Mutating a nanobody against ribosomal protein bS20

The target is small ribosomal subunit protein bS20 from the Terrabacteria group.

Target sequence: MPNIKSAIKRVKTNASANAQNSHTKSTMRTAVKKAENASLNNEENAKELLQSAIKQVDKAASKGLIHKNTAARKKAQLMKKA

Starting nanobody, numbered sequentially along its chain: QVQLQESGGGLVQAGGSLRLSCAASGRTFSIQQIGWFRQAPGTEREFVAAIIWSSGSMYYADSVKGRFTISIDKAKNTVYLQMNSLKPEDTAVYYCAALARPSSSYYQVYWGQGTQVTVSS

Computed backbone of the complex, before any changes:
């Protein structure tokens, strides 16, 4: 009956959200790695990268993509480098 | 601006107990999480324990689980680290550290000056 269009729309919307969520988590992991590497190598931009990494961890947590416990642990690791 | 002042360090025999305090002052409303790190001579600073200011959730390094307890007294803006069953390997300078978010777009890390803990055999 006429619900086929609604089902297709929901499938497309779910796929787009899943792709954005995966991208958000991947961006967070990259930012954390960059900040840790910059700190390890005493790079001039290490402080800016730590800011960006912490922001991405909080973004992922606010979207429910990582548990708040995981976010707190990652931020503690980043604090160590500051 | 947040200021952190540690106290309670000292010399203690192995198996003993010690309680560290970290008094926070200044713009403490901005603190997200606060905790303890330690550094022994010739080593990198390592995480010990942290507590989330708003929820009271607590996190421990594996090396101290079951022996150390972090706690907070929000009325006094003070975080405590109760250290039991101390080992010579716990000998270090202990630093209080806070992650603050004074605005939605900015984070700041604050460190205390450290307090020495020495565990003798």
């Amino acid at each position: 009956m006429p619900n086929i269009k609604s089902a297709i729309k929901r499938v497309k919307t779910n796929a787009s959200a899943n792709a954005q969520n995966s991208h958000t988590k991947s961006t967070m992991r990259t930012a954390v790695k960059k900040a840790e590497n910059a700190s390890l190598n005493n790079e001039e931009n290490a402080k800016e990268l730590l800011q960006s990494a912490i922001k991405q961890v909080d973004k992922a947590a606010s979207k429910g993509l990582i548990h708040k416990n995981t976010a707190a642990r990652k931020k503690a690791q980043l604090m160590k480098k500051a | 601006q947040v200021q952190l002042q540690e106290s309670g360090g000292g010399l203690v025999q192995a198996g003993g107990s010690l309680r560290l305090s970290c008094a926070a002052s200044g713009r403490t409303f901005s603190i997200q999480q606060i905790g303890w790190f330690r550094q022994a001579p010739g080593t990198e600073r390592e995480f010990v324990a942290a507590i989330i200011w708003s929820s009271g959730s607590m996190y421990y390094a594996d090396s101290v689980k079951g022996r150390f307890t972090i706690s907070i007294d929000k009325a006094k803006n003070t975080v405590y680290l109760q250290m039991n069953s101390l080992k010579p390997e716990d000998t270090a300078v202990y630093y209080c550290a806070a992650l603050a978010r004074p605005s939605s777009s900015y984070y700041q890390v604050y460190w205390g000056q450290g307090t020495q803990v020495t565990v003798s055999s």

All structures and outcomes here come from computed predictions of the interface, not from measurements.

1. S57W, in the binder's CDR2, improves predicted binding over the starting design. The serine has no lasting contact with the target, whereas the tryptophan lies against target N69 and R73, probably because its broad ring spans a gap that serine cannot. Nearby, binder Y59 stops leaning on target N69, meets A76 and gains a hydrogen bond to the A72 backbone. Binder W111 also gains one to the backbone of target A82. This candidate becomes the current lead.

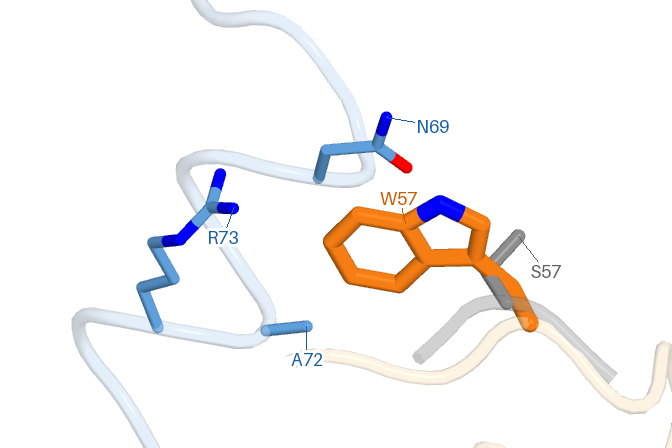
S57W beside target N69, A72 and R73, with the old side chain gray, the new one orange and target residues blue. Dashes in these pictures mark polar contacts in a single prediction; the text goes by what most predictions agree on, which may be fewer bonds.

2. Y59Q+Y107I, in CDR2 and CDR3, comes out far behind the current lead in the prediction. In the lead, binder Y59 covers target A72, R73 and A76. Binder Y107 rests on target I54, K55 and D58, hydrogen bonding to D58 and, through its own backbone, to Q51. The candidate cannot be placed reliably on the target, so its contacts are unknown. Removing both rings plausibly strips support from separate helical patches, but their shares cannot be told apart.

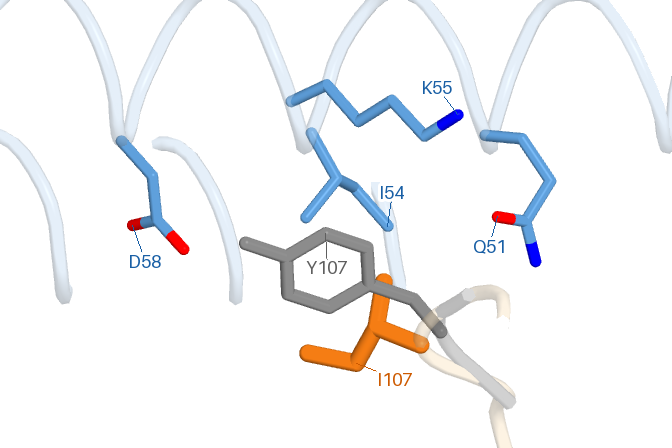
Y107I laid onto the lead's pose, with target Q51, I54, K55 and D58.

3. Y106E, in CDR3, leaves predicted binding essentially unchanged. The tyrosine's contact with target Q51 disappears and the glutamate finds no regular partner, while binder R45 comes to lie against target K80. The ring at 106 appears dispensable, and a negative charge there brings no evident benefit. The current lead stays.

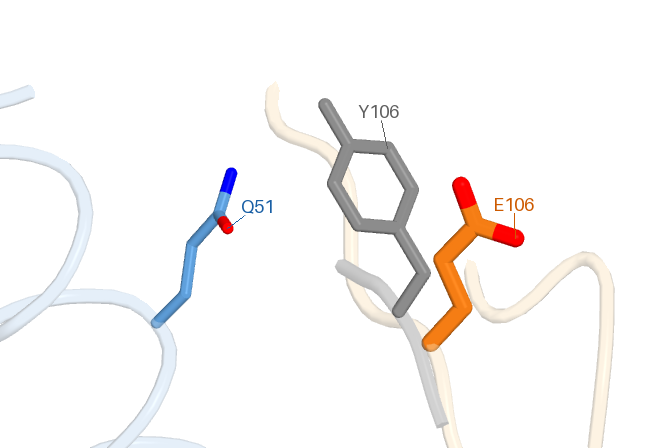
Y106E with target Q51.

4. Q108G, also in CDR3, comes out about level in the prediction. Glutamine and glycine both only graze target Q51, so there is probably little to lose with this side chain. The hydrogen bond from binder W111 to the target A82 backbone goes without apparent cost. The mutation is not carried forward.

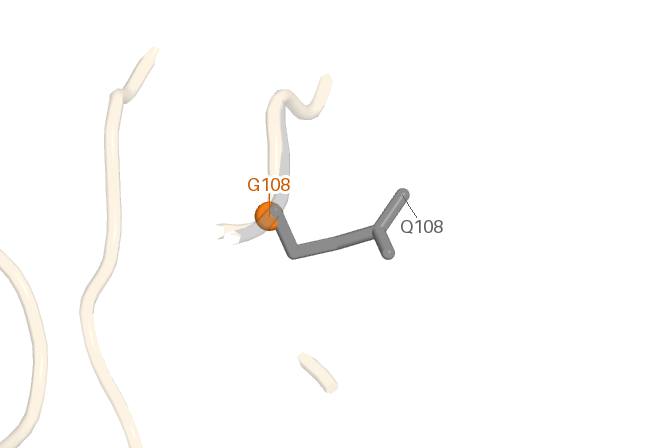
Q108G, with no target residue near enough to draw.

5. V109M, in CDR3, gives a large predicted loss. The valine sits against target M79 and A82 at the end of the target chain, and with methionine no dependable binding arrangement emerges. Both side chains are hydrophobic, which suggests that shape matters here: a short, branched residue may fit where a longer one does not.

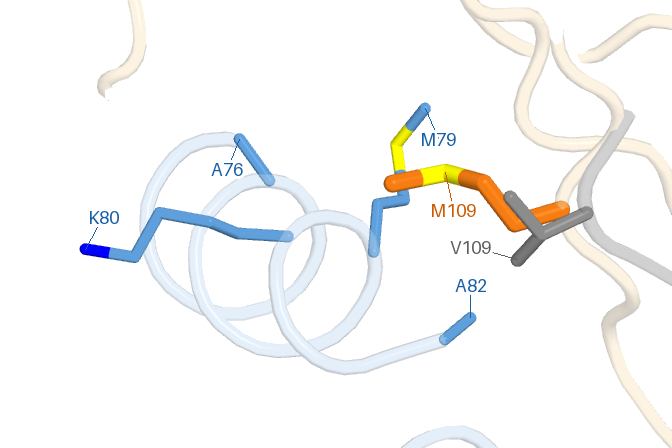
V109M laid onto the lead's pose, with target A76, M79, K80 and A82.

6. With Q33N+Y59R, in CDR1 and CDR2, the modelled interface deteriorates sharply. In the lead, binder Q33 and Y59 both hydrogen bond to the backbone of target A72, and Q33 also touches target M79. The candidate's placement is too uncertain to read. Asparagine may be too short to keep its bond, and arginine would bring positive charge close to target R73. Either could be responsible.

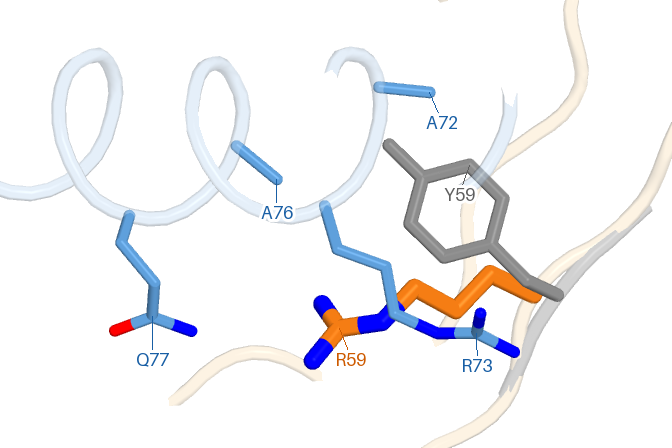
Y59R laid onto the lead's pose, with target A72, R73, A76 and Q77.

7. W57S+A100L, in CDR2 and CDR3, is expected to reduce affinity greatly. Returning to serine removes the contacts with target N69 and R73, and neither residue at binder position 100 engages the target. Binder Y59 also leaves target A76, binder L99 leaves target I54, and the salt bridge from binder R101 to target D58 breaks. The reversal of candidate 1 likely explains part of the loss, and the leucine may add to it by disturbing CDR3.

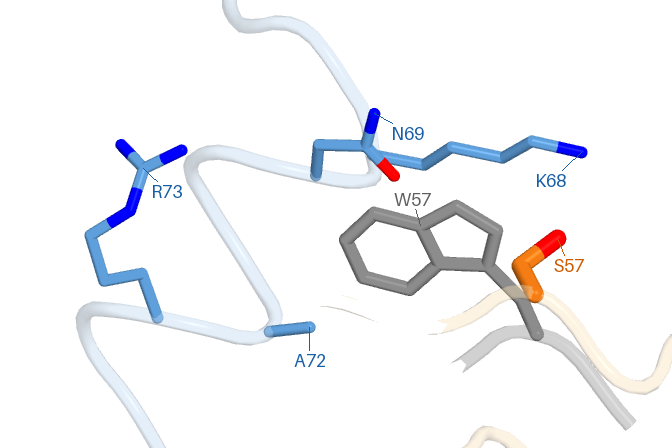
W57S with target K68, N69, A72 and R73.

8. For I52L+Y59Q, both in CDR2, predicted binding is about unchanged. The leucine settles against target A72, which the isoleucine only brushes. The glutamine keeps the hydrogen bond to the A72 backbone and the contact with target R73, but no longer covers A72 and A76. Binder W111 loses a contact with target K80. Position 59 can thus do without a ring, at least alongside I52L, which casts suspicion on Y107I in candidate 2. Neither mutation is kept.

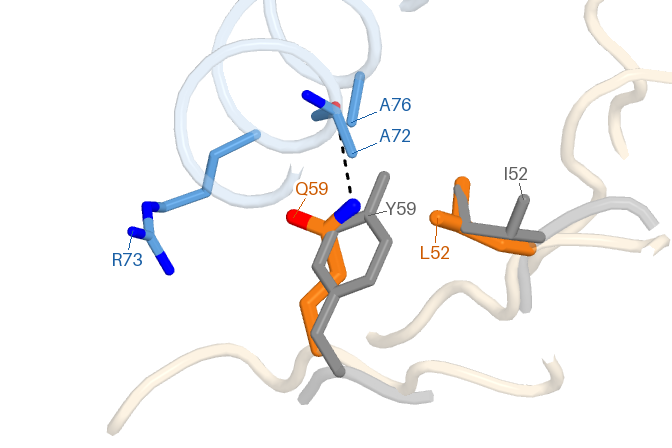
I52L+Y59Q with target A72, R73 and A76.

9. Y59K+Y107I falls far behind in the prediction. No trustworthy complex is obtained to show what replaces the tyrosines' contacts. Isoleucine has no side-chain group that can hydrogen bond to target D58, and lysine may be repelled by target R73. Both candidates containing Y107I fare badly, though both also alter binder position 59.

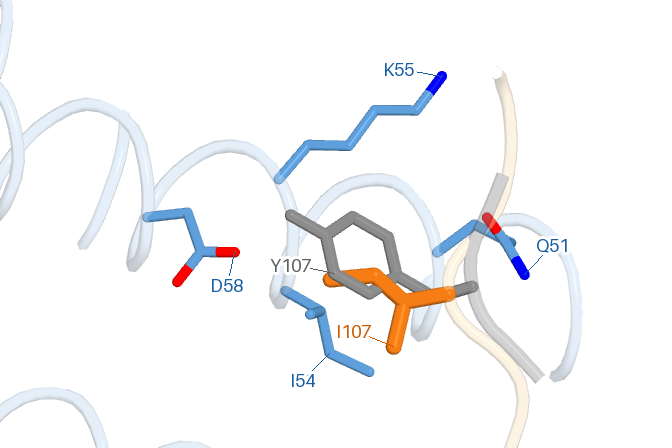
Y107I overlaid on the lead's pose, beside target Q51, I54, K55 and D58.

10. Q32W+Y107N, in CDR1 and CDR3, strongly reduces predicted binding. Binder Q32 hydrogen bonds to target K75 in the lead, and the candidate has no well-defined position for comparison. Asparagine is polar but probably too small to cover target I54 and K55 while reaching D58 as the tyrosine does. The bulk of tryptophan at 32 could contribute as well.

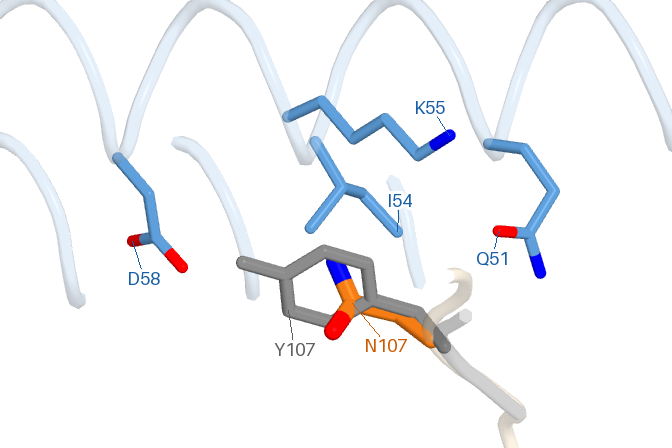
Y107N laid onto the lead's pose, with target Q51, I54, K55 and D58.

11. W57R+A98V, in CDR2 and CDR3, produces a large predicted loss. In the lead, the tryptophan lies on target N69 and R73, and the alanine just reaches target M79. The new contacts cannot be assigned because the docking is uncertain. Arginine may be unwelcome near the positive charges of target K68 and R73, while valine may crowd the base of CDR3.

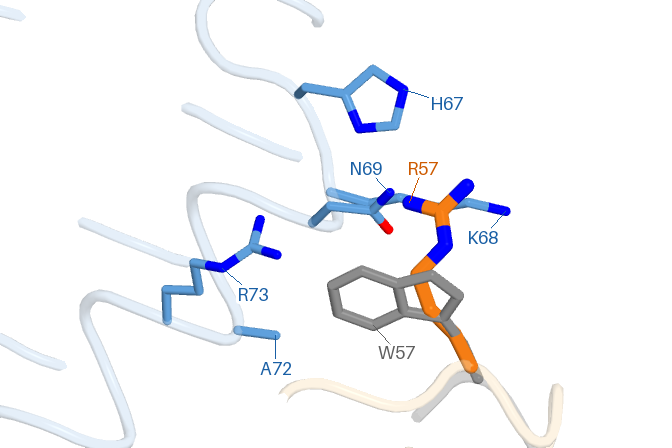
W57R laid onto the lead's pose, with target H67, K68, N69, A72 and R73.

12. With Y59W+S105A, in CDR2 and CDR3, the modelled interface holds steady. Tryptophan covers target A72, R73 and A76 as tyrosine does, without the hydrogen bond to the A72 backbone. Alanine, like serine, only skims target Q51 and K55. Target K75 loses its hydrogen bond to binder Q32 but gains contact with binder Q33, and binder R45 meets target K80. The hydrogen bond at 59 looks optional when a ring covers this patch. The current lead still carries S57W alone.

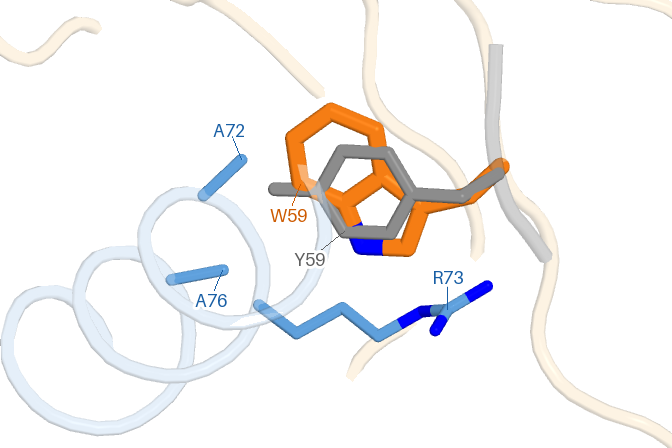
Y59W with target A72, R73 and A76.

13. Q32L+I52S, in CDR1 and CDR2, is expected to reduce affinity by a wide margin. Leucine cannot hydrogen bond to target K75 and only grazes D58, while serine gives up the isoleucine's light touch on target A72. Binder Y59 loses its bond to the target A72 backbone and its contact with A76, and binder R101 loses its salt bridge. New contacts from binder Q33, R45 and W57, to target A72, K80 and K68 respectively, do not compensate. Since candidate 12 tolerates losing the K75 bond, the smaller residue at 52 is a reasonable suspect, though it is not tested alone.

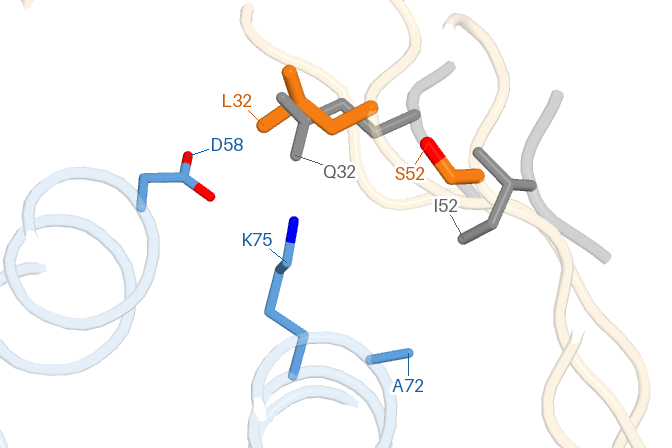
Q32L+I52S with target D58, A72 and K75.

14. S105I+Q108W, both in CDR3, makes the modelled interface deteriorate markedly. Both positions remain at its fringe, with the isoleucine just brushing target K55 and the tryptophan target Q51. The binder shifts on the target, however, and its W111 loses the hydrogen bond to target A82. These contacts do not explain so large a loss. Smaller residues are tolerated at both positions, so added bulk at one or both may displace the loop.

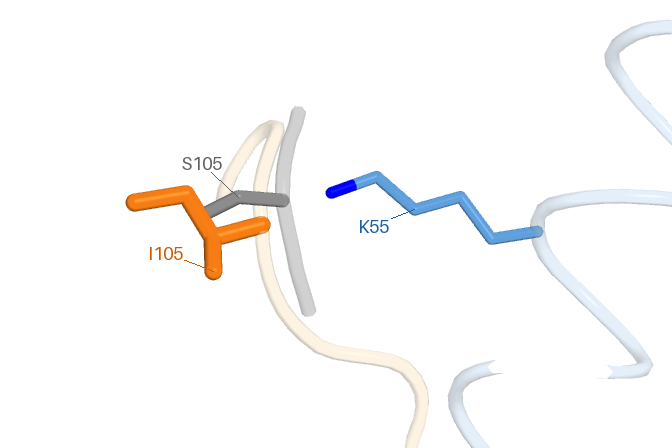
S105I with target K55.

15. After L99W, in CDR3, predicted binding is greatly reduced. The leucine nestles among target I54, K75 and M79, and the tryptophan candidate finds no convincing placement. As the only mutation, L99W accounts for the loss. The likely reason is that this largely nonpolar site has room for leucine but not for a rigid double ring.

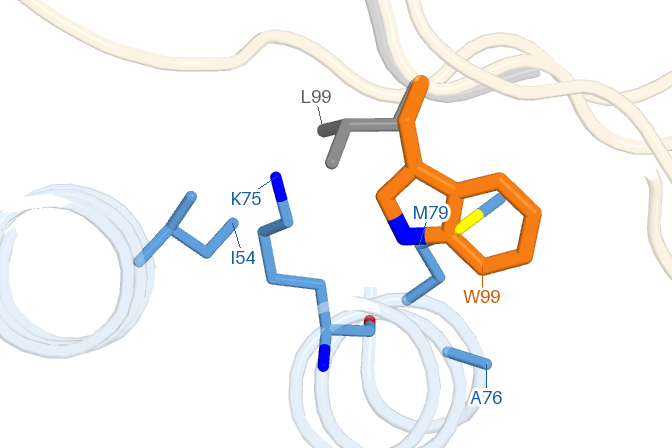
L99W laid onto the lead's pose, with target I54, K75, A76 and M79.

16. Y59F+P102L, in CDR2 and CDR3, comes out ahead in the prediction. Phenylalanine keeps the contacts with target A72, R73 and A76 and drops the hydrogen bond, while neither proline nor leucine at 102 holds a contact with the target. Binder Q33 gains contact with target A72 and K75, and binder R45 hydrogen bonds to the backbone of target K80. The bond from binder Q32 to target K75 and the salt bridge from binder R101 to target D58 are both lost. A nonpolar ring may suit the alanine surface, or removing proline may let CDR3 settle differently, so neither mutation can take the credit alone. Both join S57W in the current lead.

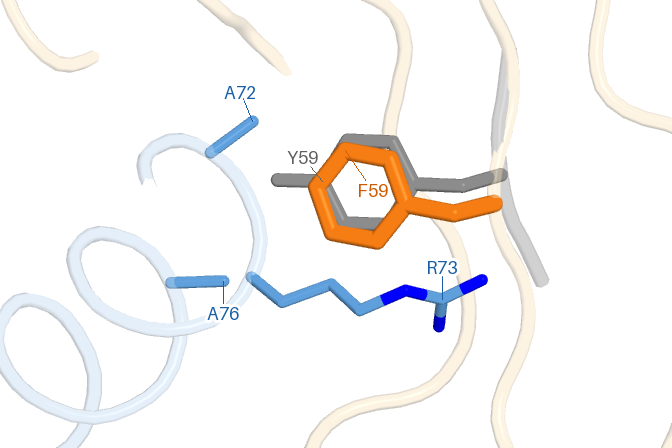
Y59F with target A72, R73 and A76.

17. L99R+V109R, both in CDR3, brings a large predicted loss against the new lead. The leucine and valine flank target M79, with the leucine also meeting target I54 and K75 and the valine A82. No reliable complex is modelled with the arginines. Long, charged side chains probably fit poorly on this hydrophobic patch, particularly with target K75 and K80 nearby.

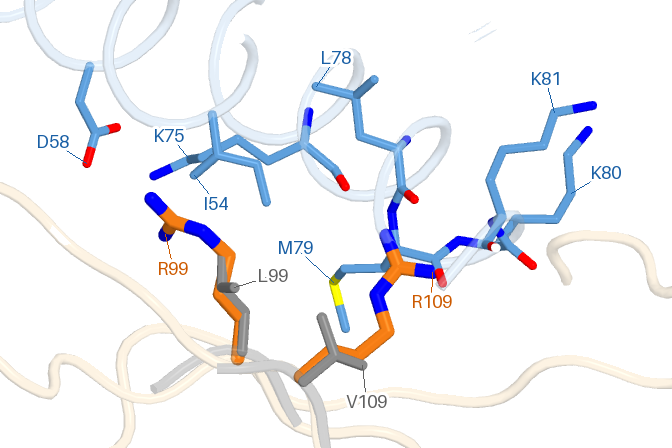
L99R+V109R laid onto the lead's pose, with target I54, D58, K75, L78, M79, K80 and K81.

18. I34P, in CDR1, makes no clear difference to predicted binding. Neither residue keeps a direct contact with the target. Neighboring binder Q33 no longer rests on target K75 and M79, while binder W57 gains contact with target A72. These changes may offset each other or simply matter little. The current lead keeps its isoleucine.

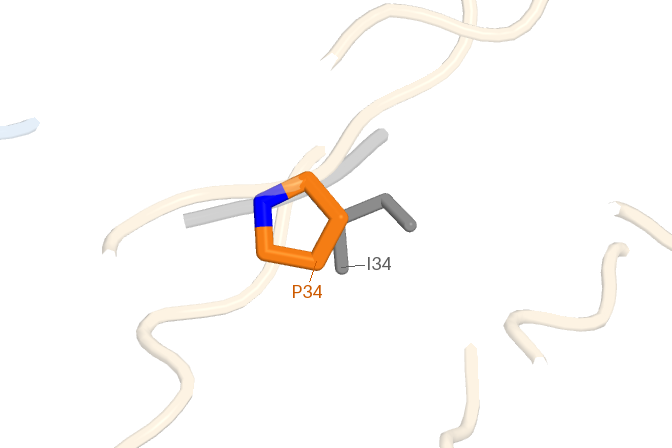
I34P, with no target residue near enough to draw.

19. V109K, in CDR3, comes out behind in the prediction. Lysine retains the valine's contacts with target M79 and A82, reaches L50 and hydrogen bonds to the backbones of M79, K81 and A82. Binder Q32 regains its bond to target K75, but binder Q33 leaves target M79 and binder R45 loses its bond to target K80. The added contacts do not yield a gain, perhaps because fitting a longer side chain here costs more than they return, as V109M also suggests. The valine stays.

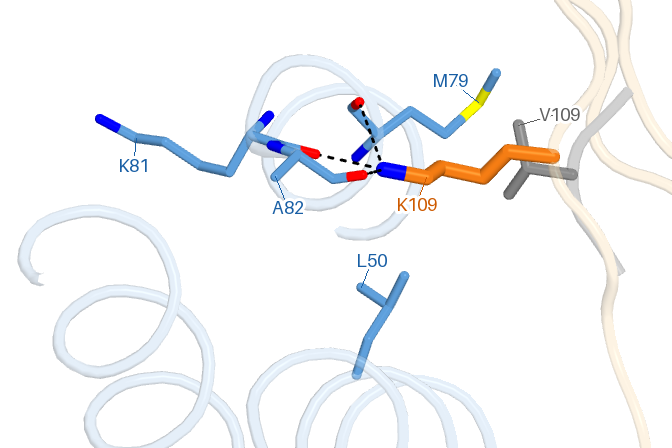
V109K with target L50, M79, K81 and A82.

The best design overall is candidate 16, which carries S57W+Y59F+P102L. It comes out far ahead of the starting nanobody in the prediction, and its interface is modelled with confidence.

Final sequence: QVQLQESGGGLVQAGGSLRLSCAASGRTFSIQQIGWFRQAPGTEREFVAAIIWSSGWMFYADSVKGRFTISIDKAKNTVYLQMNSLKPEDTAVYYCAALARLSSSYYQVYWGQGTQVTVSS

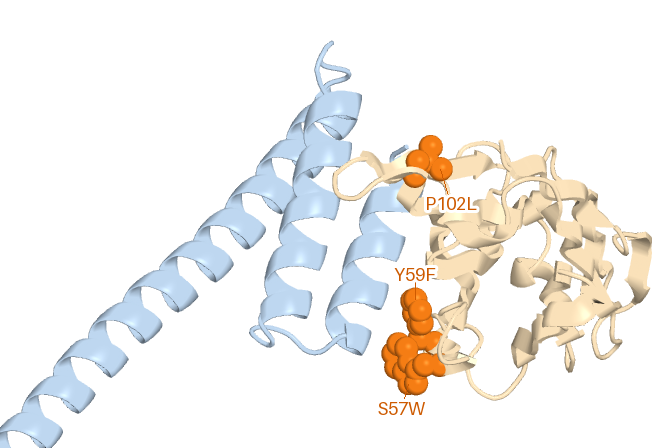
The final complex, with the target pale blue, the binder pale orange and the side chains of S57W+Y59F+P102L as orange spheres.

The predictions favor a binder that covers this target's helices with aromatic rings and closely fitting aliphatic side chains. In CDR2, they favor tryptophan at 57 against target N69 and R73, the only gain traced to a single mutation. At 59 they favor an uncharged residue: phenylalanine appears in the best design, while tyrosine, tryptophan and, alongside I52L, glutamine are tolerated. Isoleucine or leucine at 52 suits target A72.

In CDR3, the favored residues are leucine at 99 and valine at 109 around target M79, and tyrosine at 107 across target Q51, I54, K55 and D58, although the evidence for 107 comes only from paired mutations. Binder Q33 and the framework residues F37, R45, F47 and W111 complete the modelled interface along target A72 to A82.

The predictions argue against larger side chains at binder positions 99 and 109. Less directly, they also argue against positive charge at 57 or 59, a small polar residue at 52, and added bulk at 105 and 108 together. The best design does without the Q32 hydrogen bond and the R101 salt bridge of the starting binder, so close fit appears to count for more here than additional polar contacts.